# Reading a minibinder's interface with a RelE/StbE toxin

The starting design is an 83-residue minibinder that meets its target with two helices and the loop between them. That target is a type II toxin-antitoxin mRNA interferase toxin of the RelE/StbE family, from Oxalobacteraceae.

Target sequence: MHAIHWKKQAINDLIRIGQHIAKDSPTSAGKMIDLIEGKVTPLATHPNLGRTGRKRGTHELVAHESYIVIYRVLTKKIEILRVKHTAQQWPPATI

Starting design: NKTPEELLAILLAAADWLLKAGKLAMSAKDAREVFKKNVKAFEKVAKKVGKKYGKKIEKKLDKAIKELRKVVKEMNEEEAAAQ

A model of the two together, with the target as the first chain:
């Protein structure tokens, strides 16, 4: 079982996402963070749920139609590196 | 263009998602620092709004600030224990 560690850029990404959504729908922002966290939680026991990422040593998990979670698998932990908008992932290039 | 009540709802929702992000940030020191910076930014905006729109709104925003500061306090205590 792997511990889930959220890195600084992923936390910043979450905060920006919530701020953007809250301007139009305050209640939707909280629901989106819960949904993304809920998609990430199973990585603790199933670290390969996401696809192999475009960056060497990373994986990508589609958390929502609009958001992809970028993470890496280490010996005893999963590091959540980024939460990116899906439009920014097409074409798959720099993250 | 936002009414005071609409702005209050936006800020209270922002505080709620910051609390949730803070729970996730506990796992890494650099993530905790990002959270703390965002709490400071929230406090700045919330204090201005509270002063502008009166004591009822100020009191609700001060309660939200207190909750966020409690998470920052927990982070600081964990960091002090780790030394």
């Amino acid at each position: 079982m792997h511990a889930i560690h959220w890195k600084k850029q992923a936390i910043n990404d979450l905060i920006r996402i919530g701020q953007h959504i809250a301007k139009d729908s305050p209640t939707s922002a909280g629901k989106m963070i819960d949904l993304i966290e809920g998609k990430v939680t199973p990585l603790a026991t199933h670290p390969n749920l996401g696809r192999t990422g475009r960056k060497r040593g990373t994986h990508e998990l589609v958390a929502h139609e609009s958001y992809i979670v970028i993470y890496r698998v280490l010996t005893k932990k999963i590091e959540i590196l980024r939460v990116k908008h899906t439009a920014q992932q097409w074409p798959p290039a720099t993250i | 263009n936002k009414t005071p009540e609409e702005l209050l709802a936006i800020l209270l929702a922002a505080a709620d998602w910051l609390l949730k992000a803070g729970k996730l940030a506990m796992s890494a020191k650099d993530a905790r620092e990002v959270f703390k910076k965002n709490v400071k930014a929230f406090e700045k905006v919330a204090k201005k709004v509270g002063k502008k729109y009166g004591k009822k709104i100020e009191k609700k925003l001060d309660k939200a600030i207190k909750e966020l500061r409690k998470v920052v306090k927990e982070m600081n205590e964990e960091e002090a224990a780790a030394q």

All structures and binding effects here are computed, not measured in a laboratory.

The binder's first helix lays Trp17 among target residues including Ile15, Ala29 and Ile33, while its Lys20 forms a salt bridge with target Asp34. The connecting loop runs beside a target strand at His5 and Trp6, and the second helix meets target Lys8, Asn12 and Ile15. Each design makes one substitution in the parent sequence, meaning the best binder sequence so far.

## The connecting loop and the first helix

If p.Ala28Leu is made in the loop, the binder is predicted to bind far worse. Ala28 only grazes target Trp6, and with leucine the binder can no longer be placed reliably. A larger hydrophobic group may be unwelcome beside target Lys7. Alanine stays.

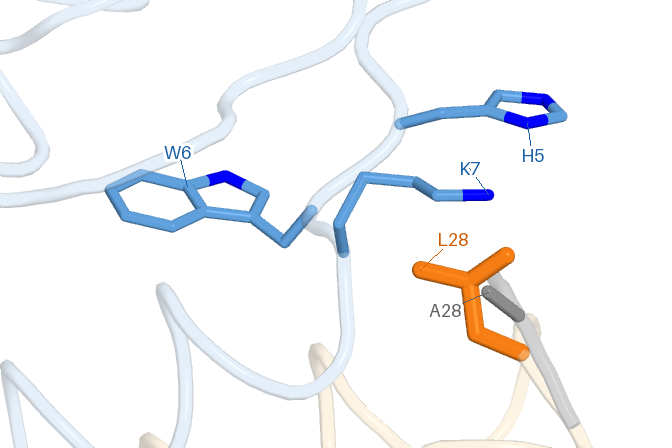
The p.Ala28Leu substitution, with the old side chain gray, the new one orange, and target His5, Trp6 and Lys7 blue. These views use one predicted model apiece and draw its polar contacts as dashes; the text counts only contacts that most of the models share.

The p.Ala14Ile change in the first helix seems to help predicted binding greatly. Alanine has no steady partner, whereas isoleucine rests against target Gln19 and Ala22. Binder Trp17 also gains contact with target Ile17 and Ile21 and a hydrogen bond to the Leu14 backbone, so the benefit may be partly indirect. This design becomes the parent sequence.

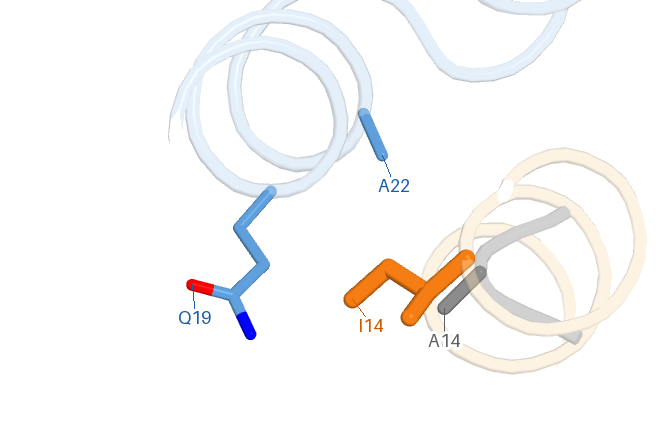
The p.Ala14Ile substitution beside target Gln19 and Ala22.

The p.Leu18Ile variant, modelled with the target, is seemingly a weaker binder. One turn along the helix, Leu18 leans on target Ile15, which isoleucine hardly reaches. Moving the branch closer to the backbone probably spoils the fit despite the similar hydrophobicity. Binder Val34 gains contact with target Ile11 as binder Ala31 loses it. Leucine is kept.

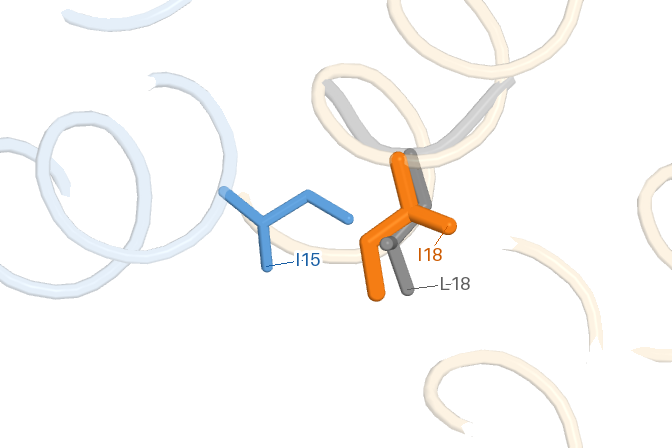
The p.Leu18Ile substitution beside target Ile15.

When p.Ala25Leu is introduced near the end of the first helix, predicted binding is greatly weakened. Alanine sits against target Ile11, while the leucine variant yields no dependable arrangement of the complex. Crowding is a plausible cause, and alanine remains.

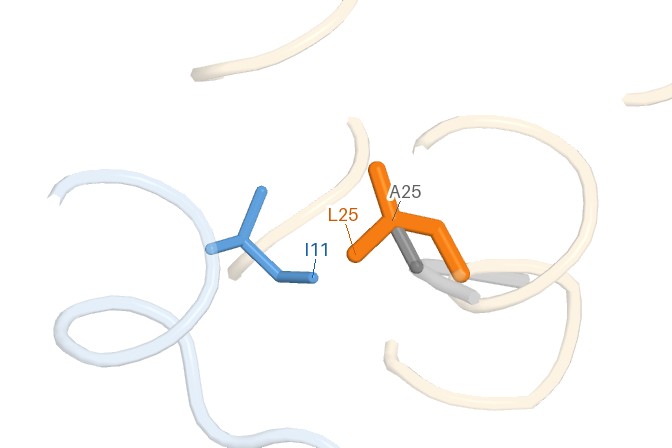
The p.Ala25Leu substitution beside target Ile11.

Once p.Ala28Asp is placed in the loop, binding is expected to increase relative to the parent sequence. Alanine's faint contact with target Trp6 gives way to packing and a salt bridge with target Lys7, although binder Ser27 loses its hydrogen bond to the Trp6 backbone. Given leucine's result here, the gain likely comes from complementary charge more than added size. Asp28 is carried forward.

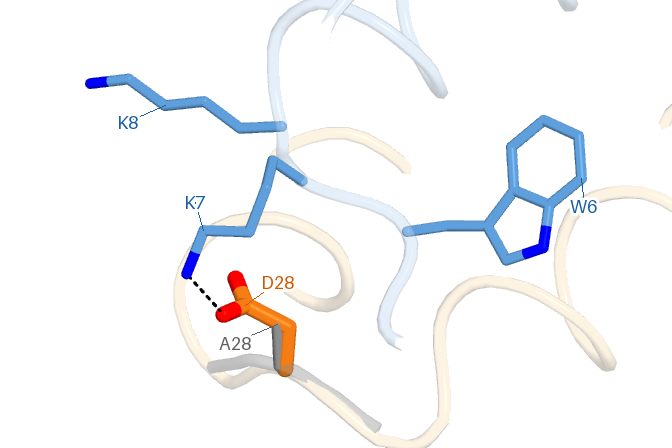
The p.Ala28Asp substitution with target Trp6, Lys7 and Lys8.

## Around target Gly30, His5 and Lys23

If p.Asp16Asn is made in the first helix, the binder is predicted to bind about equally well. Both side chains merely brush target Gly30, so the negative charge appears to contribute little. Aspartate stays.

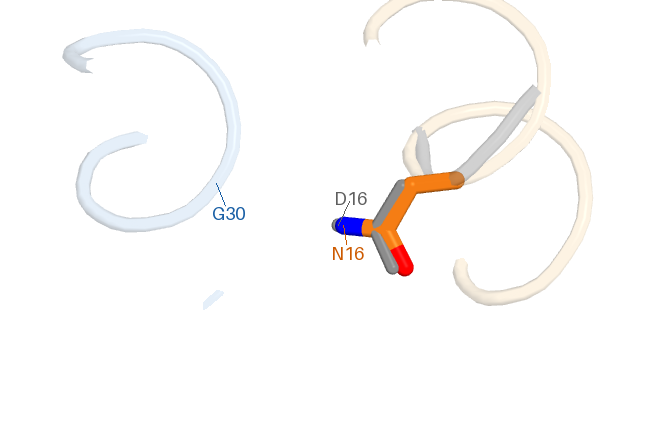
The p.Asp16Asn substitution near target Gly30.

The p.Ser27Asn change in the loop seems to make little difference to predicted binding. Asparagine keeps serine's contact with target His5 and adds a backbone hydrogen bond to it. An extra hydrogen bond need not bring a net gain, since polar groups give up bonds to water to form it. Serine is retained.

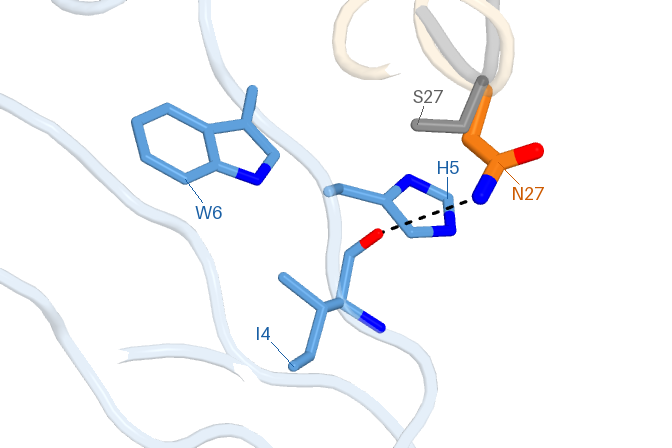
The p.Ser27Asn substitution with target Ile4, His5 and Trp6.

Modelled in the complex, the p.Ser27Ala variant is seemingly no different as a binder. Alanine lies against target His5 as serine does, suggesting that the hydroxyl is dispensable in this parent sequence, which stays unchanged.

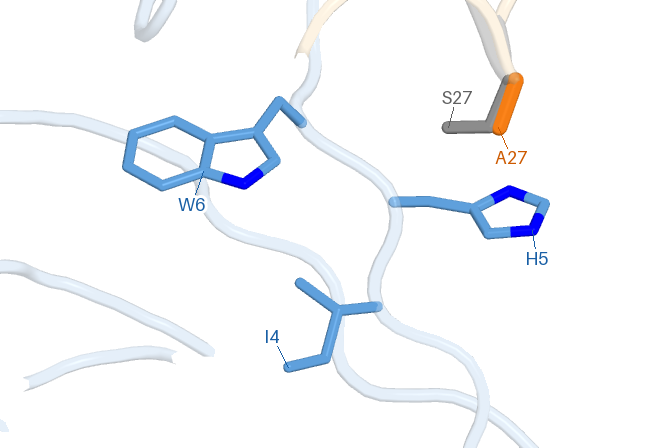
The p.Ser27Ala substitution with target Ile4, His5 and Trp6.

When p.Ser27Glu is introduced, predicted binding is left essentially unchanged. Glutamate preserves the contact with target His5 but finds no salt bridge, unlike neighbouring binder Asp28. Negative charge on this loop apparently needs a well-placed partner to help. The substitution is set aside.

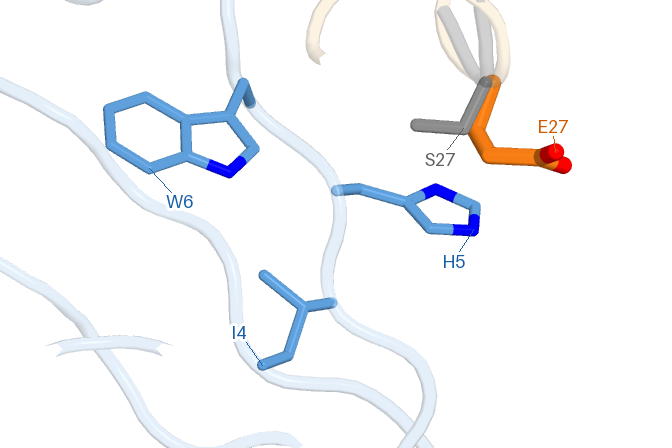
The p.Ser27Glu substitution with target Ile4, His5 and Trp6.

With p.Lys2Tyr near the binder's N terminus, binding is expected to stay level with the parent sequence. Lysine and tyrosine each make only glancing contact with target Lys23, perhaps too little for the exchange of a charge for a ring to matter. Lysine remains.

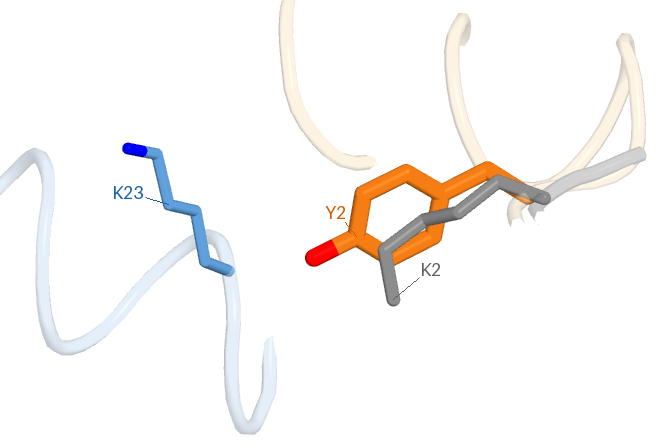
The p.Lys2Tyr substitution near target Lys23.

## The middle of the first helix

If p.Trp17Val is made, the binder is predicted to bind better. In the parent sequence, tryptophan hydrogen-bonds to the backbone of target Leu14 and touches that residue along with Ile17, Gly18, Ile21, Ala29, Met32 and Ile33. Valine keeps only Gly18, Ala29 and Ile33. Meanwhile, binder Lys20 gains contact with target Gly30 and binder Ala21 with target Ile15, while binder Ile14 loses target Ala22.

One reading is that the smaller hydrophobic side chain lets the helix settle more comfortably against the target. A long list of contacts does not by itself show that a residue fits well. Val17 joins the parent sequence.

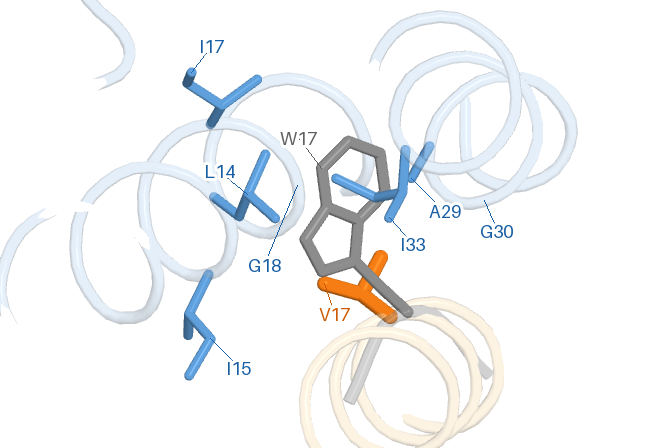
The p.Trp17Val substitution among target residues including Leu14, Gly18, Ala29 and Ile33.

The p.Ala13Leu change, one turn earlier, seems to hurt predicted binding. Alanine nestles against target Pro26, whereas leucine meets target Ala22 and Ser28 instead, and binder Ala9 also loses Pro26. The added bulk may lever this stretch of helix away from the proline. Alanine is kept.

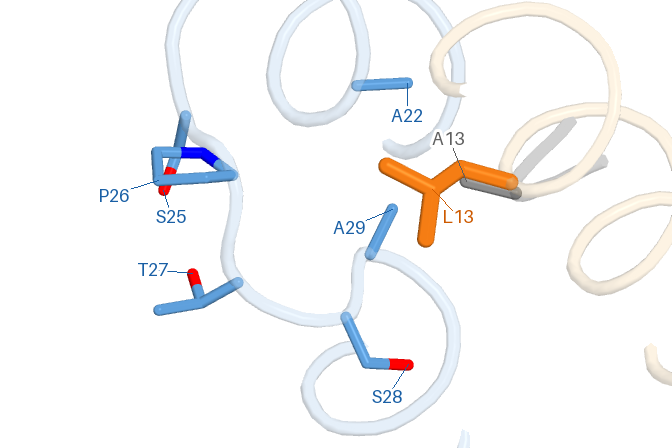
The p.Ala13Leu substitution among target residues including Ala22, Pro26 and Ser28.

## Where the first helix meets the loop

The p.Ser27Pro variant, modelled with the target, appears to bind much as the parent sequence does. Proline maintains the contact with target His5 even though its ring restricts the backbone. Binder Asn38 gains a hydrogen bond to target Asn12 without evident benefit, and serine stays.

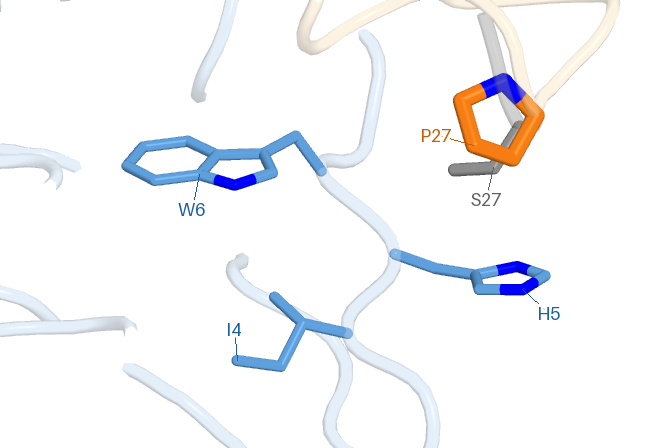
The p.Ser27Pro substitution with target Ile4, His5 and Trp6.

When p.Ala25Val is introduced, computed binding is essentially unchanged. Valine touches target Ile11 as alanine does, and binder Leu24 now reaches it too. Together with the leucine result, this suggests room for a modest increase in size only. The parent sequence keeps alanine.

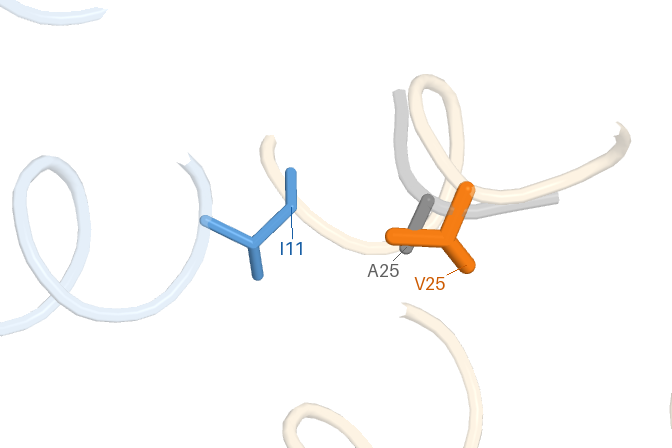
The p.Ala25Val substitution beside target Ile11.

## Along the target helix from Gln19 to Lys8

Once p.Ile14Asn is made in the first helix, binding is expected to stay level with the parent sequence. Isoleucine rests on target Gln19, while asparagine only skims Gly18, Gln19 and Ala22, and binder Asn38 loses a hydrogen bond to target Arg16. These contacts do not explain the tolerance. Isoleucine's earlier advantage may have depended on binder Trp17, or both side chains may offer something alanine lacks. Ile14 is retained.

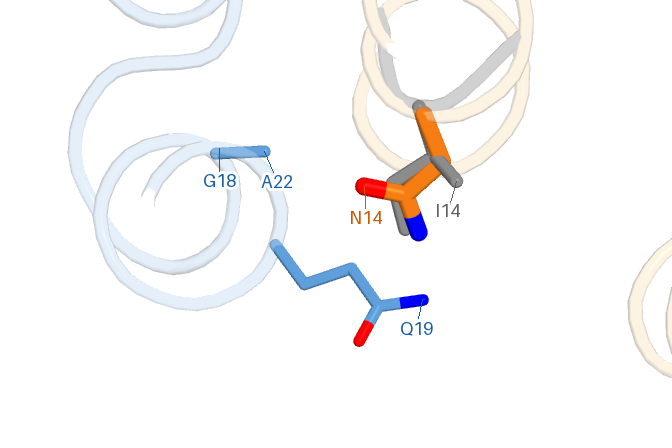
The p.Ile14Asn substitution with target Gly18, Gln19 and Ala22.

If p.Asp30Ser is made in the second helix, the binder is predicted to bind about equally well. Both residues lie against target Lys8. Aspartate forms no salt bridge there, which may be why its charge is not missed. The parent sequence is unchanged.

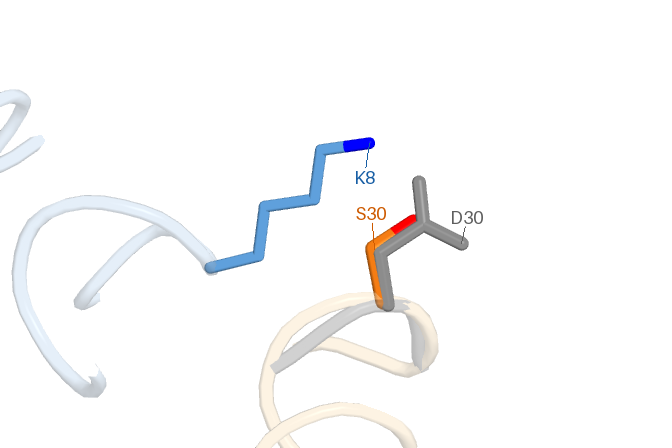
The p.Asp30Ser substitution beside target Lys8.

## The whole interface

The best design overall combines p.Ala14Ile, p.Trp17Val and p.Ala28Asp. It is predicted to bind far better than the start, and its interface is modelled with confidence.

Final design: NKTPEELLAILLAIADVLLKAGKLAMSDKDAREVFKKNVKAFEKVAKKVGKKYGKKIEKKLDKAIKELRKVVKEMNEEEAAAQ

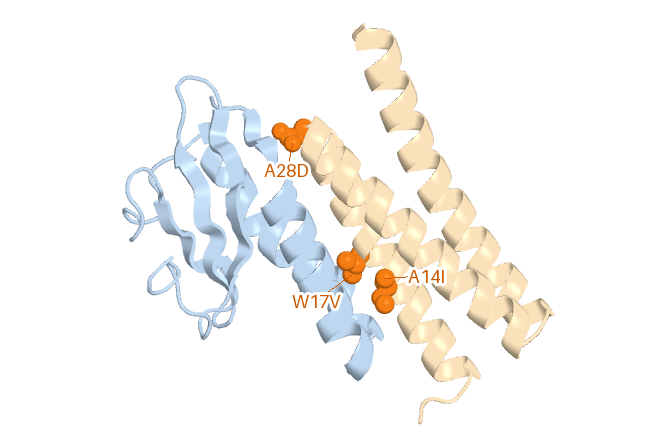
The final complex, with the target pale blue, the binder pale orange and the side chains that differ from the start as orange spheres.

The predictions favor a first helix with closely fitted hydrophobic side chains: alanine at binder position 13 against target Pro26, valine over tryptophan at 17 against Gly18, Ala29 and Ile33, leucine at 18 against Ile15, and alanine or valine at 25 against Ile11. At binder position 14 they favor isoleucine over alanine alongside Trp17, though asparagine serves as well as isoleucine once Val17 is present.

In the loop, they favor aspartate at binder position 28, paired with target Lys7. The salt bridge from binder Lys20 to target Asp34 also persists, although no substitution tests its value. Binder position 27 accepts varied chemistry, and positions 2, 16 and 30 each tolerate the replacement tried.

The choices to avoid, according to the predictions, are leucine at binder positions 25 and 28 above all, followed by leucine at 13 and isoleucine at 18. This surface appears to reward shape and well-placed charge more than hydrophobic bulk.